Student: The target is the protein EsV-1-52, or possibly one domain of it. Its sequence is MTLSSNVGSRAQVMHGTAKKTSGGLEKEDLAYNKSGSIVSKKKSLEAKKSENGLLKLWRKAMQEVSSSPMYKDKFVKPKRGSVVHAKVFAEYERLVHDKYGATHDVQKLTVDGITKMVIDES

The starting design is a 70-residue minibinder: SKKYLKKELDDAIFYLFDKKLESDDIKKNEELEDKLFELSAILNYNPKAMEKAGITEEEIKELLKEAKKY

Modelled complex:
Amino acid sequence: MTLSSNVGSRAQVMHGTAKKTSGGLEKEDLAYNKSGSIVSKKKSLEAKKSENGLLKLWRKAMQEVSSSPMYKDKFVKPKRGSVVHAKVFAEYERLVHDKYGATHDVQKLTVDGITKMVIDES
Amino acid sequence: SKKYLKKELDDAIFYLFDKKLESDDIKKNEELEDKLFELSAILNYNPKAMEKAGITEEEIKELLKEAKKY
Repeated sequence: MTLSSNVGSRAQVMHGTAKKTSGGLEKEDLAYNKSGSIVSKKKSLEAKKSENGLLKLWRKAMQEVSSSPMYKDKFVKPKRGSVVHAKVFAEYERLVHDKYGATHDVQKLTVDGITKMVIDES
Repeated sequence: SKKYLKKELDDAIFYLFDKKLESDDIKKNEELEDKLFELSAILNYNPKAMEKAGITEEEIKELLKEAKKY
């Protein structure tokens, strides 16, 4: 199939009827996701990096609280509403803001008892 | 071995964290958070503290098995 235009939709680029999207993405920059949608490889990779970064901060928060003098020589199964549960989330939130606050839009969302740290590209 | 158990804990924690980020179901999210806390605490505690708390290798293996059901 030959190119019919220089610029086209993601579908046209993926199927070979356009060379690039208006944003400059070529076929090699695109992939199908699990739902069958055509997405940018770079944007998908950046989302995975952000997810791994949040996990590393969660684990750091757990380590810092569990190594503190109050908890270092005992095991506590945290419950919702406990002091240790609150301390871990407070430290996690602090670490997320420290790492991402200058380069991303960082929000703490609490909806019906679910608390999430959300990072948006800016 | 000790290395093997740590790797399984790390993998389970990664899995649960990923599932928690996906979930909008309140009950499922609370369960995932509880499991995430439990496995994270086990990963960070030394063996003597775990023995004092009564946490056995069999209990850790059961927690890992439960984590994979999500």

Where does it sit?

Tutor: It lies against a target helix bearing Leu55, Trp58 and Arg59, and reaches loops around Phe75 and Arg80 and a strand containing Ile114. All structures and effects on binding here are computed, not measured, and may be mistaken.

Student: What does mutating binder Asp10 to Gln do?

Tutor: The predicted effect is negative. Asp10, in the first helix, forms a salt bridge with target Arg59. Neutral Gln cannot supply that charge, which may be why the variant has no reliable placement.

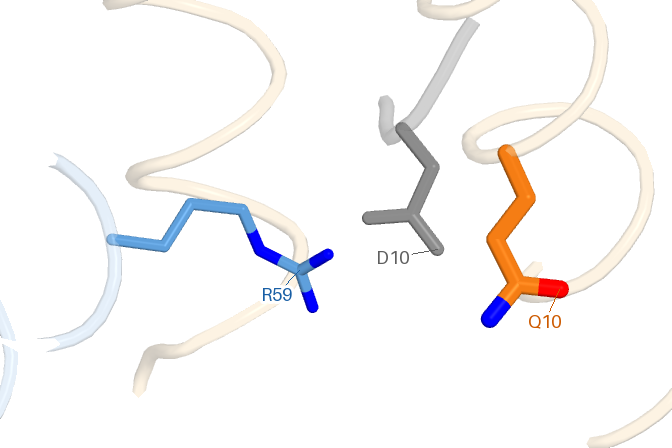
Binder Asp10 to Gln near Arg59, with the old side chain gray, the new one orange and target residues blue. Throughout, dashed lines are the polar contacts of just the one model drawn; some don't hold up in repeat predictions, and the text doesn't count them.

Student: And Leu36 to Phe, in the second helix?

Tutor: This is predicted to destabilize the complex. Leu36 rests against target Trp58. With Phe the binding arrangement becomes uncertain, so contacts offer no explanation.

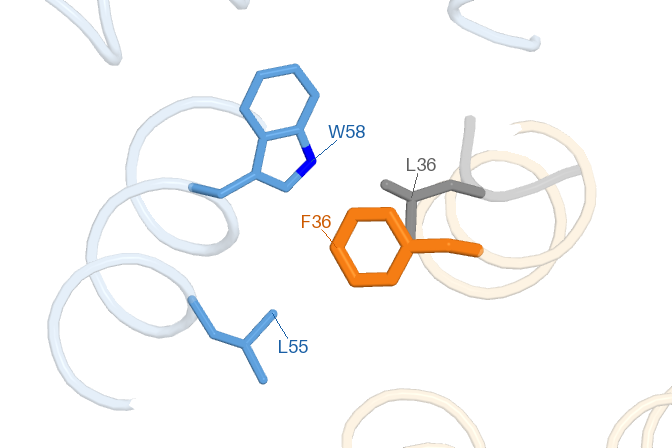
Leu36 to Phe beside target Leu55 and Trp58.

Student: What about Leu21 to Phe with Glu38 to Tyr?

Tutor: The predicted effect is positive, and this becomes the parent sequence. Loop residue 21 leaves target Glu51 for Val111, Ile114 and Lys116. Glu38 has no lasting partner, whereas Tyr38 lies against target Phe75 and Lys77. Both rings plausibly bury nonpolar surface, though their contributions cannot be separated.

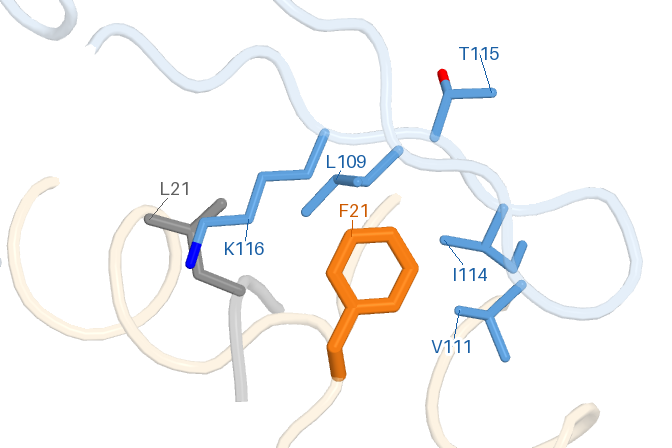
Leu21 to Phe near target Val111, Ile114 and Lys116, with the old binder overlaid on the new pose.

Student: Suppose Glu30 goes to Tyr, Phe37 to Asn and Ala41 to Val?

Tutor: The predicted effect is strongly negative, with no dependable docking. In the parent, Glu30 touches target Arg80, Ala41 meets Phe75 and Pro78, and Phe37 fills a hydrophobic patch including Trp58, Met62 and Pro78. Polar Asn seems ill suited there, but any of the mutations could contribute.

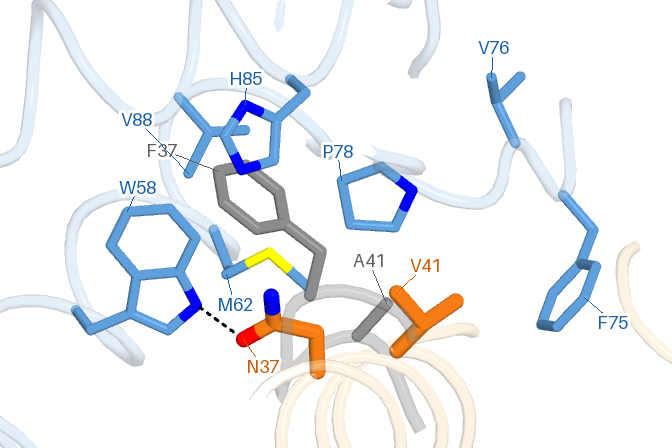
Phe37 to Asn and Ala41 to Val among target Trp58, Met62, Phe75 and Pro78.

Student: How about Asp10 to Trp, Phe21 to Gly and Glu30 to Met?

Tutor: They are predicted to destabilize the complex greatly, leaving its geometry unresolved. They remove the charge facing target Arg59, the ring against Val111 and Ile114, and the acid beside Arg80. Each loss may matter.

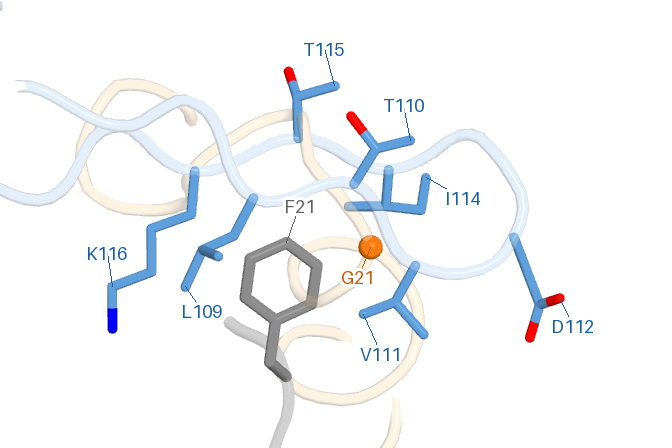
Phe21 to Gly near target Val111, Ile114 and Lys116, with the variant overlaid on the earlier pose.

Student: What happens with Ile26 to Pro?

Tutor: The predicted effect is negative. Either residue touches target Asp112 from the start of the second helix, and binder Glu59 even gains a salt bridge to Lys77. The contacts don't account for the decline.

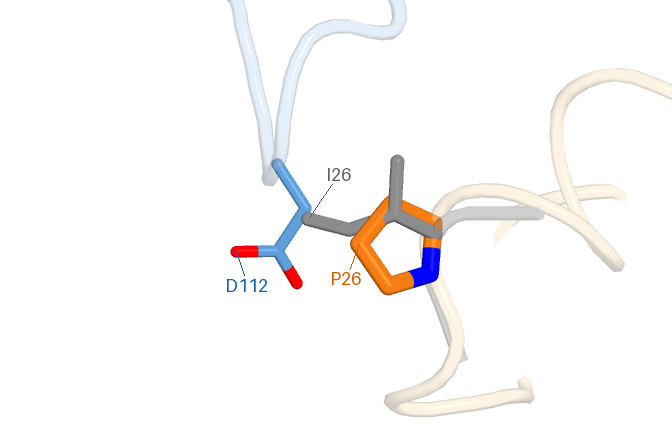
Ile26 to Pro beside target Asp112, with the old binder overlaid on the new pose.

Student: And Phe17 to Val, Phe37 to Leu and Ala49 to Met?

Tutor: Substantial destabilization is predicted, and the binder's position becomes unclear. Phe17 covers target Leu54, Leu55, Trp58 and Tyr92, while Ala49 only grazes the Phe75 loop. Shrinking both aromatics around Trp58 may remove too much packing at once.

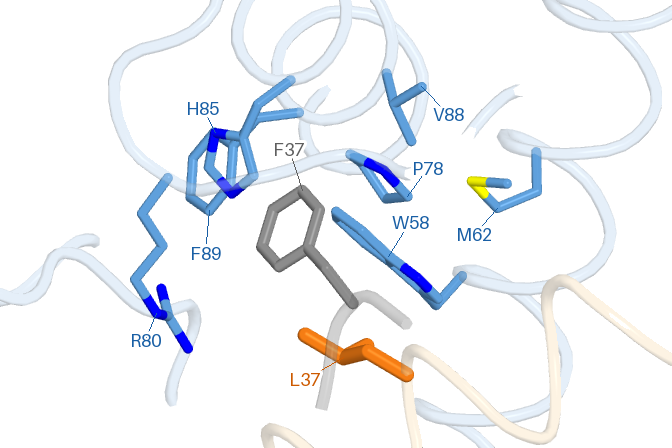
Phe37 to Leu among target Trp58, Met62, Pro78 and His85.

Student: What does Asp34 to Trp do?

Tutor: Its predicted effect is strongly negative. Asp34 hydrogen-bonds to the backbone of target Arg80. Bulky Trp cannot accept that bond and may crowd the loop, although no trustworthy arrangement emerges to confirm this.

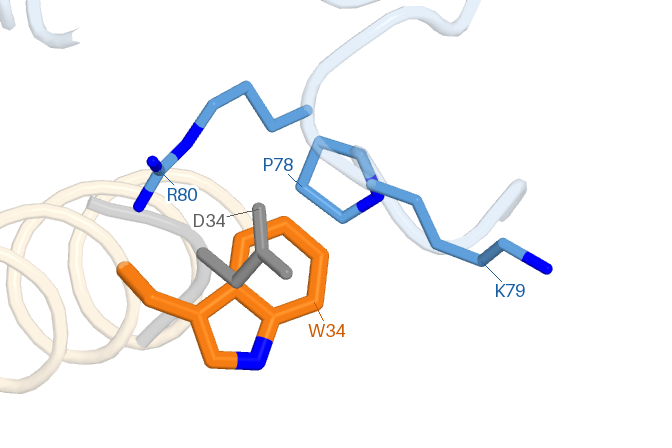
Asp34 to Trp near target Pro78, Lys79 and Arg80.

Student: What of Lys20 to Leu, Phe37 to Leu and Tyr45 to Ser?

Tutor: Together they are predicted to stabilize the complex, giving a new parent sequence. Lys20 only brushes the target, but Leu20 meets Ile114 and makes a backbone hydrogen bond to Lys116. Leu37 keeps Trp58 and Pro78, and Ser45 keeps Phe75, each touching less than its predecessor. The strand contacts may compensate, though no mutation is isolated. Evidently position 37 need not be aromatic.

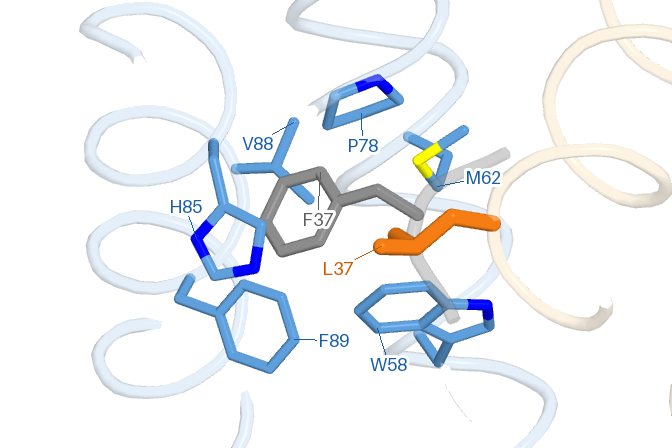
Phe37 to Leu near target Trp58, Met62, Pro78 and Phe89.

Student: And Ala41 to Ser?

Tutor: The predicted effect is strongly negative. Ala41 sits against target Phe75 and Lys77, while Ser meets Phe75 and Pro78. Farther away, binder Phe17 loses its backbone bond to Lys116. A hydroxyl may be costly to bury in this largely nonpolar spot.

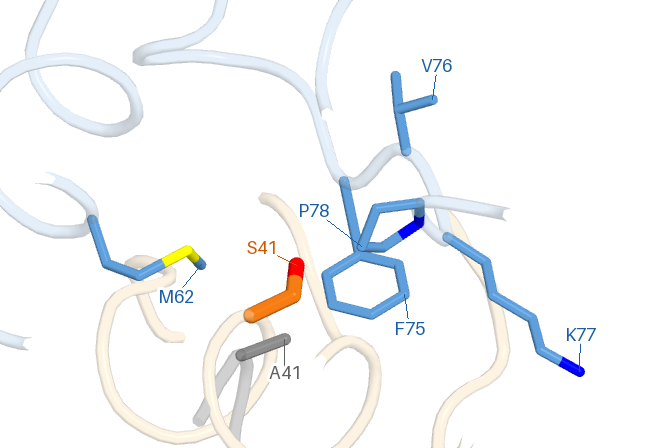
Ala41 to Ser beside target Phe75, Lys77 and Pro78.

Student: How do Glu22 to Gln and Leu36 to Ile fare?

Tutor: They are predicted to destabilize the complex severely. Glu22 has a salt bridge and backbone hydrogen bond with target Arg10, whereas Gln merely skims Lys48. Ile36 contacts Trp58 more than Leu does, but binder Asp18 loses its salt bridge to Lys43. The lost charge pairs are a plausible cause.

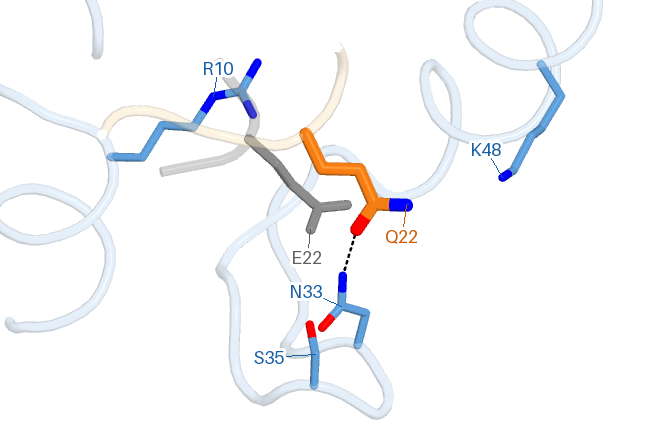
Glu22 to Gln with target Arg10 and Lys48.

Student: What about Glu30 to Thr, Ala41 to Ile and Ser45 to Asn?

Tutor: A large negative effect is predicted. Thr30 keeps target Arg80 but loses Ile114, and Asn45 still touches Phe75. Ile41 reaches Met62 and Pro78, while binder Leu20 leaves Ile114. Bulk at 41 could be nudging the binder off the strand, though the other mutations confound this.

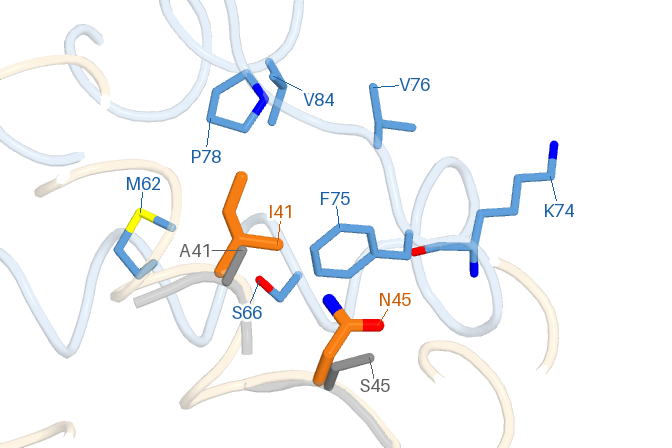
Ala41 to Ile and Ser45 to Asn near target Met62, Phe75 and Pro78.

Student: And Ile42 to Ala?

Tutor: That is predicted to destabilize the complex greatly. Ile42 presses against target Phe75, which Ala scarcely reaches, and binder Phe21 loses Leu109 and Val111. The larger hydrophobic side chain probably helps seat the whole binder.

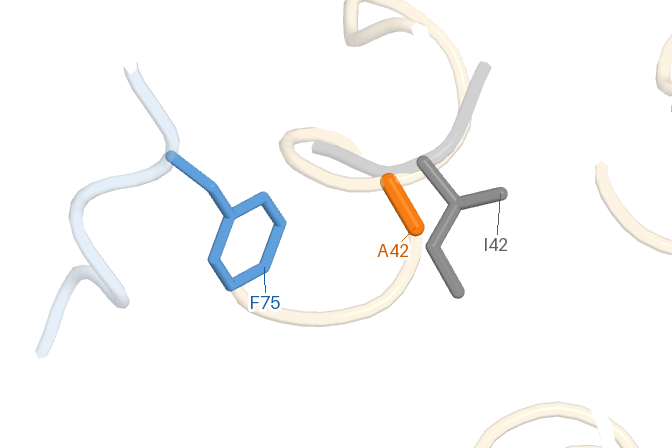
Ile42 to Ala beside target Phe75.

Student: Suppose Glu22 goes to Val, Glu30 to Asp and Glu33 to Tyr?

Tutor: The predicted effect is strongly negative, and the binder shifts. Val22 abandons target Arg10. Tyr33 hydrogen-bonds to His85 but gives up the salt bridge to Arg80, which Asp30 now makes. The new bonds apparently don't offset the losses, which again include the Arg10 pairing.

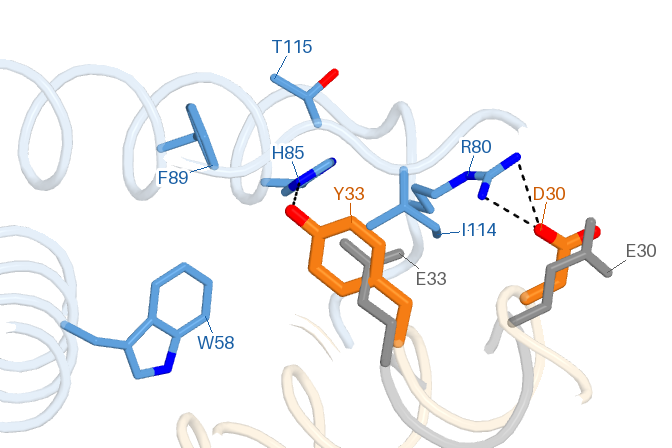
Glu33 to Tyr and Glu30 to Asp near target Arg80, His85 and Ile114.

Student: What about Asp10 to Glu, Phe14 to Trp and Asn44 to Gln?

Tutor: Destabilization is predicted. Glu10 keeps the salt bridge to target Arg59 but loses a backbone hydrogen bond. Trp14 still meets Leu55, and Gln44 still meets Met62 and Gln63. The larger side chains may fit less well, but the contacts say little.

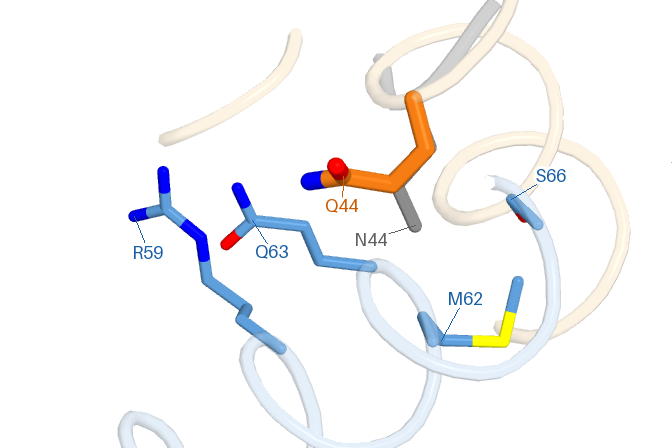
Asn44 to Gln near target Met62, Gln63 and Ser66.

Student: What does Leu36 to Phe do in the current parent sequence?

Tutor: Here the predicted effect is positive, and the mutation is carried forward. Leu36 now hardly reaches target Trp58, while Phe contacts both Trp58 and Leu55. Binder Phe17 trades Trp58 for Lys116, and Asp34 gains a salt bridge to Arg80. The earlier attempt had Phe at neighboring 37, so perhaps Leu37 leaves room, although other residues differ too.

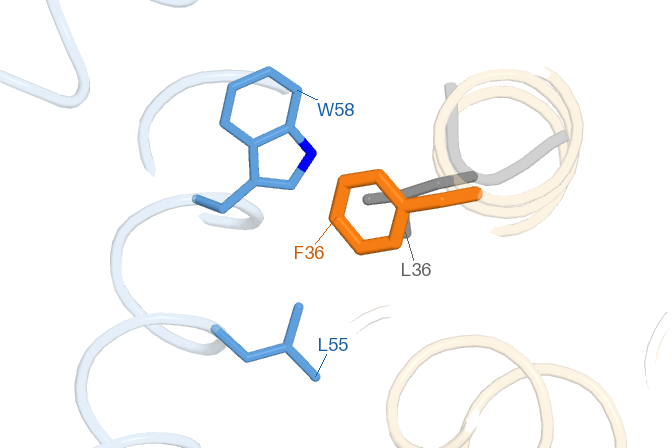
Leu36 to Phe with target Leu55 and Trp58.

Student: And Ile26 to Pro in this background?

Tutor: The predicted effect is roughly neutral, so the parent stays. Pro touches target Asp112 just as Ile does. Proline is often tolerated where a helix begins, but the contacts don't explain why the two backgrounds differ.

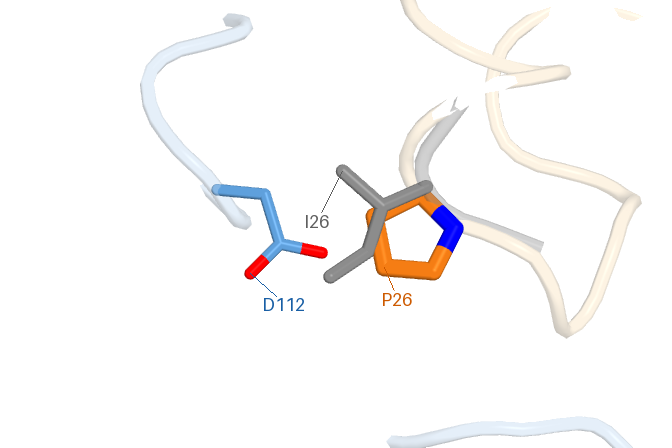
Ile26 to Pro next to target Asp112.

Student: How about Ala41 to Gly with Ala49 to Leu?

Tutor: Predicted stability is essentially unchanged, and neither is kept. Gly41 only grazes target Phe75, while Leu49, in the third helix, retains Ala's contacts with Asp73 and Lys74. The methyl at 41 seems dispensable, unless Leu49 compensates.

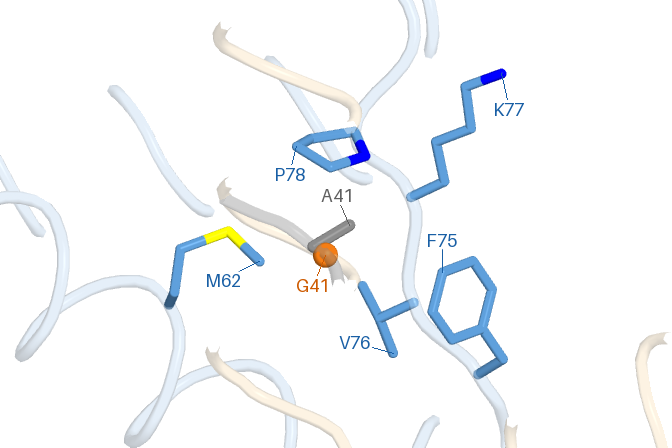
Ala41 to Gly near target Met62, Phe75 and Val76.

Student: And Ala41 to Val alone?

Tutor: It is predicted to destabilize the complex greatly. Val adds contacts with target Met62 and Pro78, but binder Glu30 leaves Arg80 and Asn44 loses its hydrogen bond to the Gln63 backbone. Considering Gly, Ser and Ile too, this spot seems to tolerate neither branching nor a hydroxyl.

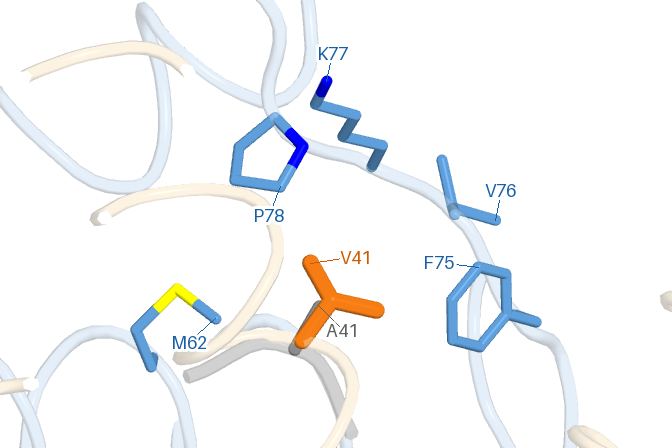
Ala41 to Val among target Met62, Phe75, Lys77 and Pro78.

Student: Which design comes out best?

Tutor: The one carrying Leu20, Phe21, Phe36, Leu37, Tyr38 and Ser45. It is predicted to form a far more stable complex than the starting design, with a confidently modelled interface. Its sequence is SKKYLKKELDDAIFYLFDKLFESDDIKKNEELEDKFLYLSAILNSNPKAMEKAGITEEEIKELLKEAKKY

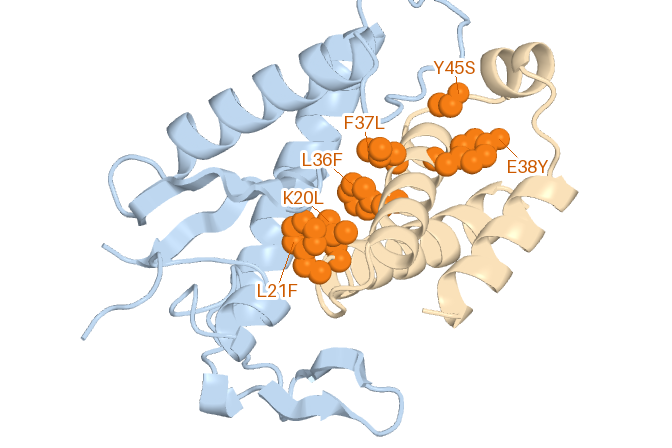
The final complex, with the target pale blue, the binder pale orange and side chains differing from the start as orange spheres.

Student: So what does this target want from a binder?

Tutor: The predictions favor hydrophobic packing in three areas. Binder Phe14, Phe17, Phe36 and Leu37 cover the surface around target Leu55 and Trp58. Leu20 and Phe21 meet the strand bearing Ile114. Tyr38, a small Ala41 and a substantial Ile42 gather around Phe75.

They also favor acids facing the target's basic residues: Asp10 for Arg59, Asp18 for Lys43, Glu22 for Arg10, and Glu33 and Asp34 for Arg80. Support is most direct at 10 and 34, where mutations are tested singly.

They disfavor removing those charges, shrinking 42, or putting a branched or polar residue at 41. Phe at 36 is favored only in the later background, which includes Leu37, so each side chain is best judged together with its neighbors.